The nanobody covered a surface built mostly from the β-strands of its target, a PF11213 family protein from Bacillota. Hydrophobic side chains lay there among acidic and basic ones, and all three binding loops (CDRs) reached them. Every structure and outcome described here was a computed prediction, and none came from an assay.

Target sequence: MKELIIDRFEEGYVVCETPEGQFDALPRKNLPPEAEEGSVLLVQDDGTIMVDIDKTLRRRAANMYRLKNMLCKRKEQ

Starting nanobody: QVQLVESGGGLVQAGGTLKLSCAASGSLSTFNPLAWYRQAPGKQRELVASIFSFGITEYADSVKGRFTISKDNAENTLYLRMNSLKPEDTAVYYCKAELVSRRGRTSYWGQGTQVTVSS

Modelled complex:
């Protein structure tokens, strides 16, 4: 099982980021209908693609917290 | 910049087999998707097959079951094995490699190789 994060949609495929920071593509027709930018995808051993909704939400919350800390550090300077 | 060079085309009788190769001047593992297109006389260039990560492939309906796309990252080569060839498969075949990134994509095309299938 492999994890990817959707960066953007292109014609015919979606561009994803790997945990290593590389970029990949997957066919759009293989995506579940709820997939959107920022979704965490799980690629099963049989090639099935699913959205990890819980991890998607946790990543969104973590990204908002990180941005909030960056803004607080700018104010302290 | 990357150069792509196709080979393996030629004249073959209907029912025959050909294996096309597309050699890349750089590391093939950085490109996703990789694809074969073809253009028959008087027609628009059409997608034949694509290969993505995780062994995911796509084929045009007209070639499913007859053609197989594959790649060899160690040899920096993309392949198209074509079985049960038909006269309607006659076309110039092109390989395409795409480099995707956070802000864009770049597409590279080979010069093409002629495949002619006689009845």

Numbering runs sequentially along each chain rather than following an antibody scheme. Each design was made from the parent, the best sequence up to that point, and compared with it.

The first design combined F54M, E98I and G104E, and it ranked lower than the starting nanobody. In CDR2, Met54 met the same target residues as the phenylalanine had: Lys2, Leu4, Leu26 and Val43. In CDR3, Glu104 kept the backbone hydrogen bond to target Arg8, but Ile98 could only rest against target Tyr13, where the glutamate had also formed a hydrogen bond. That loss may have mattered, as may a new approach of binder Lys64 to the like-charged target Lys29.

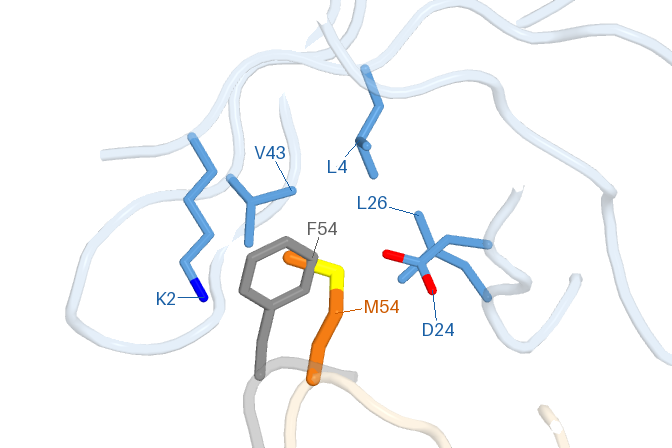
F54M is shown with target Lys2, Leu4, Asp24, Leu26 and Val43; close-ups have the old side chain in gray, the new one in orange and the target in blue. Only one of the repeated predictions is pictured each time, with dashes for its possible hydrogen bonds; the description keeps to bonds found in a majority of the models.

N32Y, S53Y and R105M together ranked below the parent. Asn32, in CDR1, had hydrogen-bonded to the target's Asp24 and Ala25 backbone, whereas Tyr32 merely leaned on Asp24. Tyr53, in CDR2, gave up serine's bond to Asp24 but gained wider contact and a backbone bond to Ala25. Met105, in CDR3, touched target Glu10 and lacked arginine's bond to Tyr13. The added bulk apparently did not make up for the lost polar contacts.

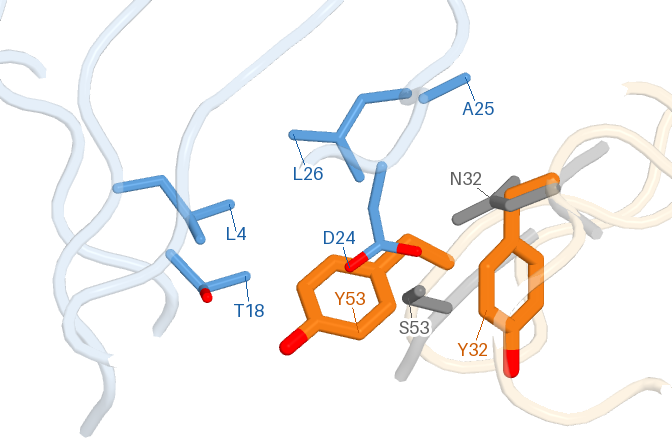
S53Y and N32Y appear beside target Leu4, Thr18, Asp24, Ala25 and Leu26.

With F52V, E98F and R105N, the design ranked far lower. No reliable binding arrangement emerged, so only the old contacts offered clues. Phe52 of CDR2 had spanned target Tyr13, Ala25, Leu26 and Pro27, a reach that valine probably could not match. Binder Glu98 and Arg105 had both hydrogen-bonded to Tyr13, so all three replacements changed partners of the same tyrosine.

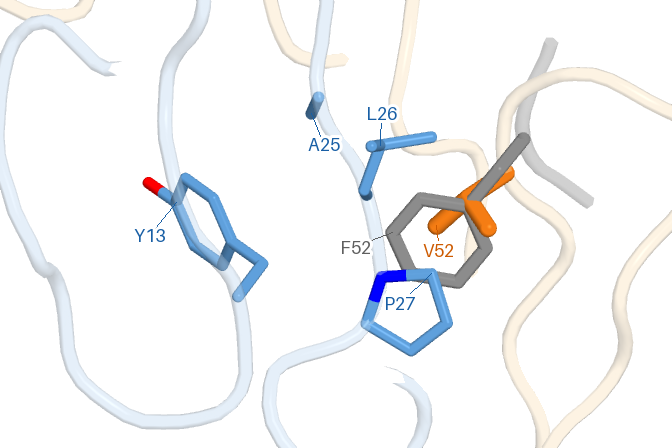
F52V is drawn with target Tyr13, Ala25, Leu26 and Pro27.

Pairing S53Y with E98D gave a lower rank. Tyr53 lay against target Leu4, Asp24 and Leu26, without serine's hydrogen bond. Asp98 kept the charge of glutamate but, being a carbon shorter, only grazed target Tyr13. This suggested that reach mattered at position 98, although the bulky Tyr53 could also have been responsible.

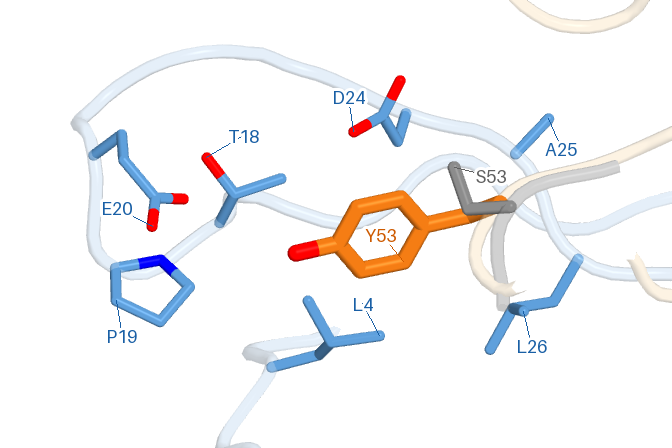
S53Y is shown near target Leu4, Thr18, Pro19, Glu20, Asp24, Ala25 and Leu26.

The design carrying F52L, F54L and S101P ranked far below the parent and could not be placed on the target with confidence. The leucines replaced aromatic rings that had covered the target's hydrophobic patch from Leu4 to Pro27. In CDR3, Ser101 had bonded to target Arg8 through its backbone. Proline restricts the backbone and has no amide hydrogen, so it may have disturbed that loop.

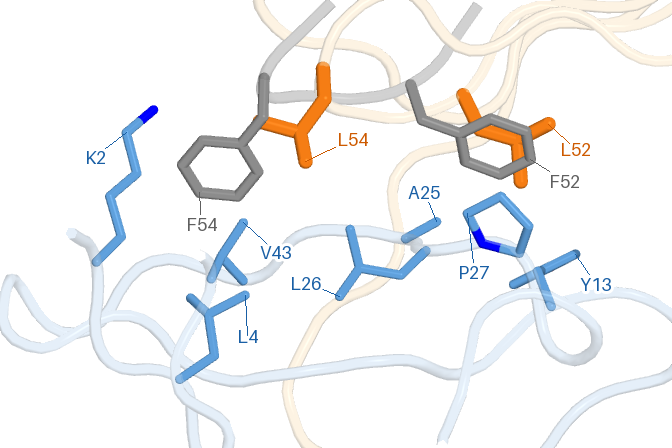
F52L and F54L appear with target Lys2, Leu4, Tyr13, Ala25, Leu26, Pro27 and Val43.

N32S with S101T ranked higher, and this design became the parent. Ser32 retained asparagine's hydrogen bonds to the target's Asp24 and Ala25 backbone, while no longer pressing on Ala25. Thr101 preserved the backbone bond to target Arg8. The contacts did not explain the gain, though a smaller polar residue may have fitted more easily at position 32.

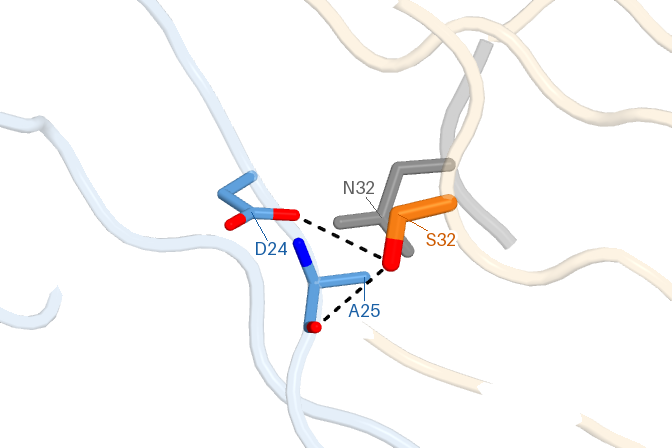
N32S is drawn beside target Asp24 and Ala25.

A design with S53A, E58D and R105I ranked higher still, and all three replacements were carried forward. Ala53 traded serine's bond to target Asp24 for close contact with Asp24 and Leu26 and a backbone-to-backbone hydrogen bond with Ala25. In CDR2, Glu58 had touched only target Pro27 in this parent, whereas Asp58 formed a salt bridge with target Lys29. Ile105 gave up arginine's salt bridge to Glu10 and hydrogen bond to Tyr13, yet nestled against both target residues. Close fit could evidently compensate for lost polar bonds, though no single replacement could be credited.

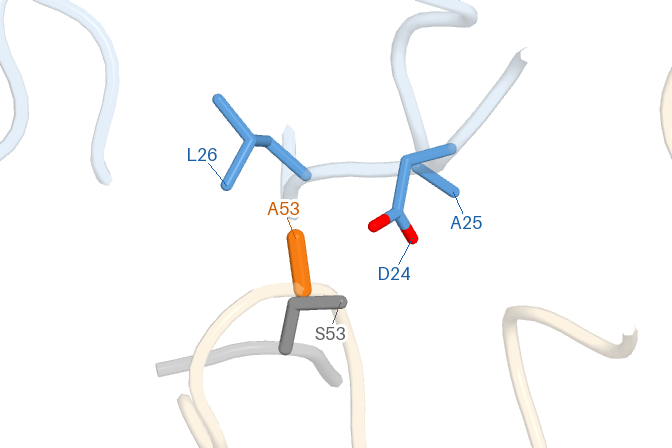
S53A is shown with target Asp24, Ala25 and Leu26.

A53Y and I56W produced a design that ranked far lower, with no dependable model of the complex. Ala53 had sat close to the target strand around Ala25, and Ile56 of CDR2 had rested on target Pro27 and Gly47. Two large rings plausibly crowded this part of the interface.

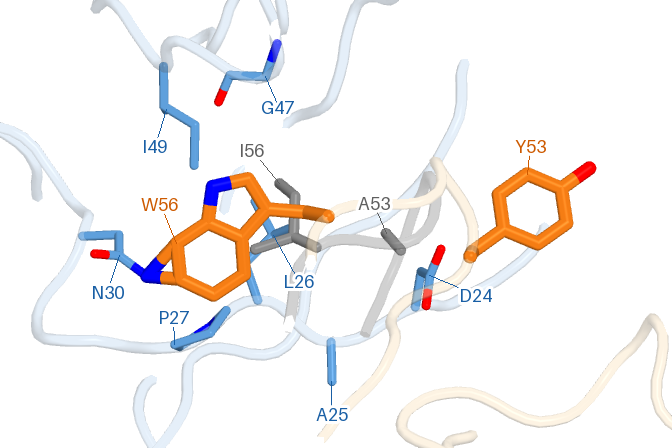
I56W and A53Y appear among target Asp24, Ala25, Leu26, Pro27, Asn30, Gly47 and Ile49.

The rank was lower with F54L and T101Q. Leu54 still reached target Lys2 and Val43 but missed Leu4, which the phenylalanine had covered. Gln101 kept the backbone bond to target Arg8, while neighbouring binder Arg102 lost a salt bridge to target Asp7. Either the smaller hydrophobic group or a shift in CDR3 could have accounted for the drop.

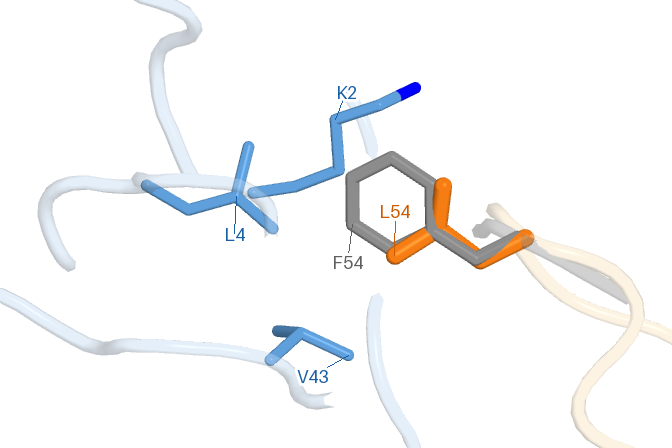
F54L is drawn with target Lys2, Leu4 and Val43.

S32H, A53T and I56L also ranked below the parent. His32 bonded to target Asp24 but, unlike serine, not to the Ala25 backbone. Thr53 touched Asp24, losing alanine's contact with Leu26 and its backbone bond to Ala25. Leu56 stayed on target Pro27 but left Gly47. The larger residues at 32 and 53 may have held the binder away from the target's backbone.

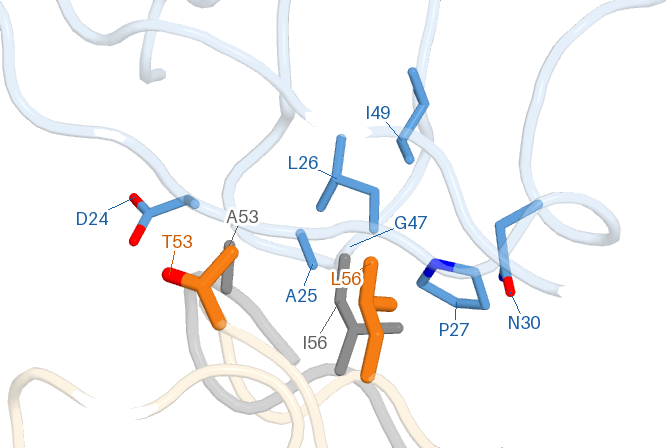
I56L and A53T are shown near target Asp24, Ala25, Leu26, Pro27, Asn30, Gly47 and Ile49.

Combining A53D with I105K led to a far lower rank. Asp53 placed a negative charge beside target Asp24, probably causing repulsion, and lacked alanine's backbone bond to Ala25. Lys105 might have been expected to pair with target Glu10, but it only brushed Arg8, Glu10 and Tyr13, whereas isoleucine had sat firmly on the latter two.

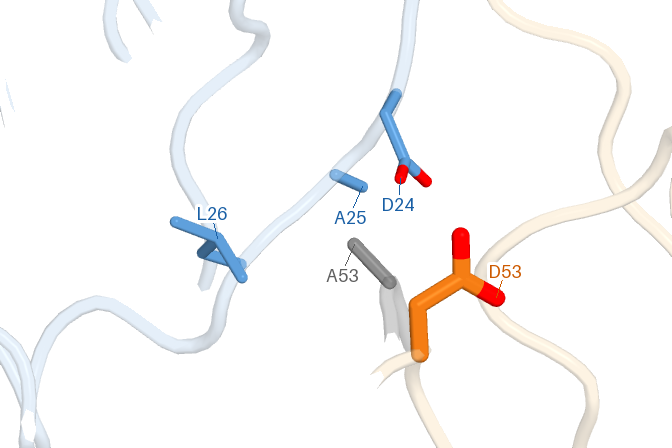
A53D appears beside target Asp24, Ala25 and Leu26.

The design with P33F and I105W ranked far lower. Pro33 of CDR1 had lain against target Tyr13, but Phe33 found no lasting partner. Trp105 scarcely met target Glu10 and Tyr13, despite being larger than isoleucine. Binder Ser32 also lost its bonds to Asp24 and Ala25 and bonded to the target's Phe23 backbone instead, suggesting that CDR1 had shifted.

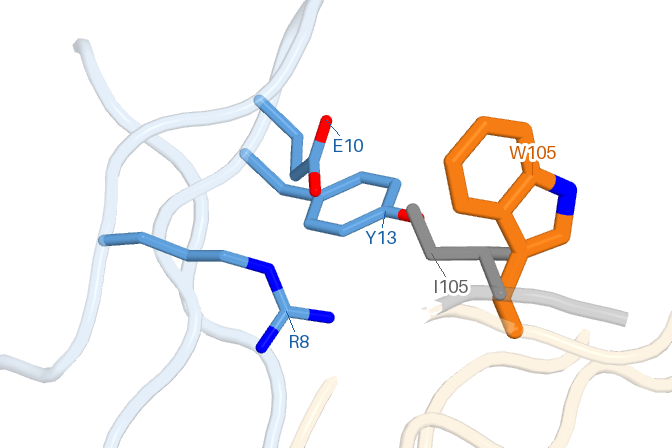
I105W is drawn with target Arg8, Glu10 and Tyr13.

V100L and G104S, both in CDR3, ranked higher and formed the new parent. Val100 had touched target Val15, Phe23 and Asp24; the longer Leu100 exchanged Phe23 for Ala25 and may have filled that space better. Ser104 kept glycine's backbone bond to target Arg8 and perhaps made the loop less flexible. Their contributions could not be separated.

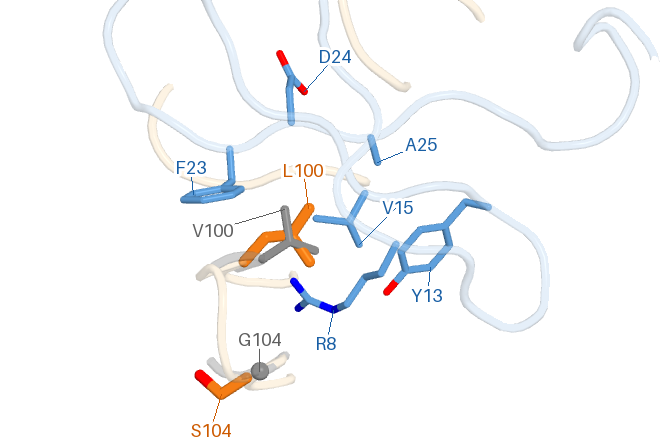
V100L and G104S are shown with target Arg8, Tyr13, Val15, Phe23, Asp24 and Ala25.

S32A together with A53D ranked below this parent. Without a hydroxyl, Ala32 touched target Asp24 but made neither of serine's hydrogen bonds. Asp53 again brought like charges together at Asp24 and lost alanine's contacts along that strand. Both replacements seemed poorly matched to an acidic site.

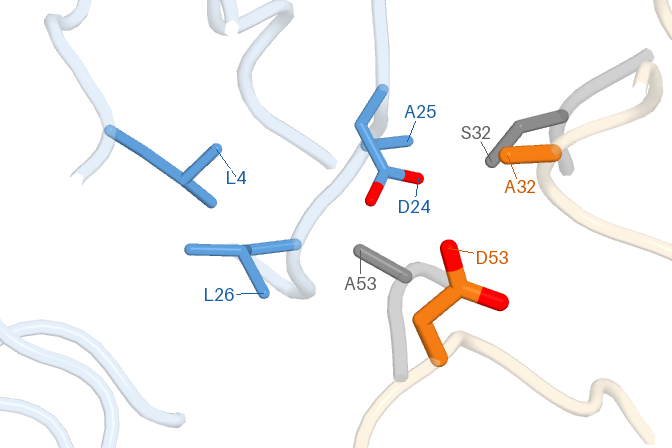
A53D and S32A appear near target Leu4, Asp24, Ala25 and Leu26.

A lower rank followed R102Y and S104F. Both new residues kept their backbone bonds to target Arg8, and Tyr102 still lay against target Phe23. The neutral tyrosine, however, could not reproduce arginine's salt bridges to target Asp7 and Glu17, the likeliest cause of the decline. The ring of Phe104 added no contact.

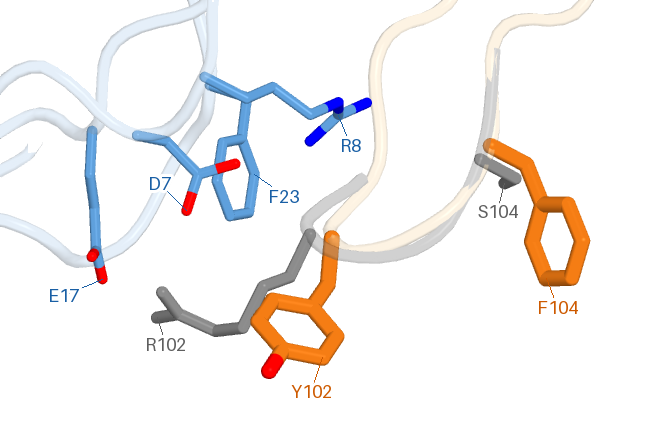
R102Y and S104F are drawn with target Asp7, Arg8, Glu17 and Phe23.

L99R with T101S ranked about level with the parent, which was retained. Neither leucine nor arginine at CDR3 position 99 engaged the target consistently, and Ser101 made the same backbone bond to target Arg8 as threonine. This tolerance hinted that N32S had mattered more than S101T in their earlier joint gain.

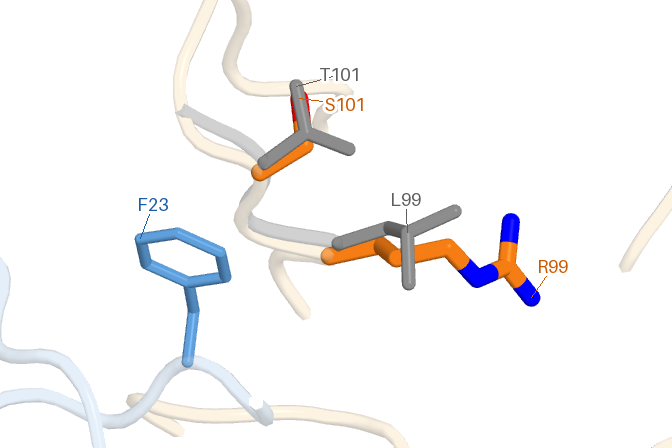
T101S and L99R are shown with target Phe23.

The best design overall was the one that introduced V100L and G104S, having inherited N32S, S53A, E58D, S101T and R105I. It ranked far higher than the starting nanobody, and its interface was predicted with confidence.

Final nanobody: QVQLVESGGGLVQAGGTLKLSCAASGSLSTFSPLAWYRQAPGKQRELVASIFAFGITDYADSVKGRFTISKDNAENTLYLRMNSLKPEDTAVYYCKAELLTRRSITSYWGQGTQVTVSS

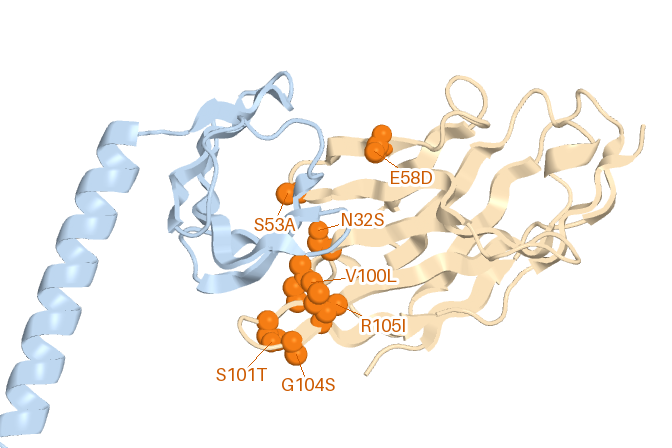
The whole final complex is shown with the target in pale blue, the binder in pale orange and the side chains that differ from the start as orange spheres.

Bearing in mind that replacements were tested in groups, the predictions favored small binder residues against the target's Asp24 and Ala25: a hydrogen-bonding serine at 32 and an alanine at 53. They favored keeping Phe52 and Phe54 over the hydrophobic patch, with Ile56 on target Pro27 and Asp58 opposite target Lys29. Target Tyr13 was best served by binder Pro33, Ile105 and a glutamate at 98 long enough to reach it, while Leu100 covered target Val15 and Ala25. The binder's backbone at 101, 102 and 104 held target Arg8, with serine or threonine suiting 101, serine suiting 104, and Arg102 supplying a positive charge for target Asp7 and Glu17. The predictions disfavored designs with a negative charge at 53, smaller side chains at 52 or 54, a shorter or nonpolar one at 98, or bulky rings at 32, 33, 53, 56 or 105.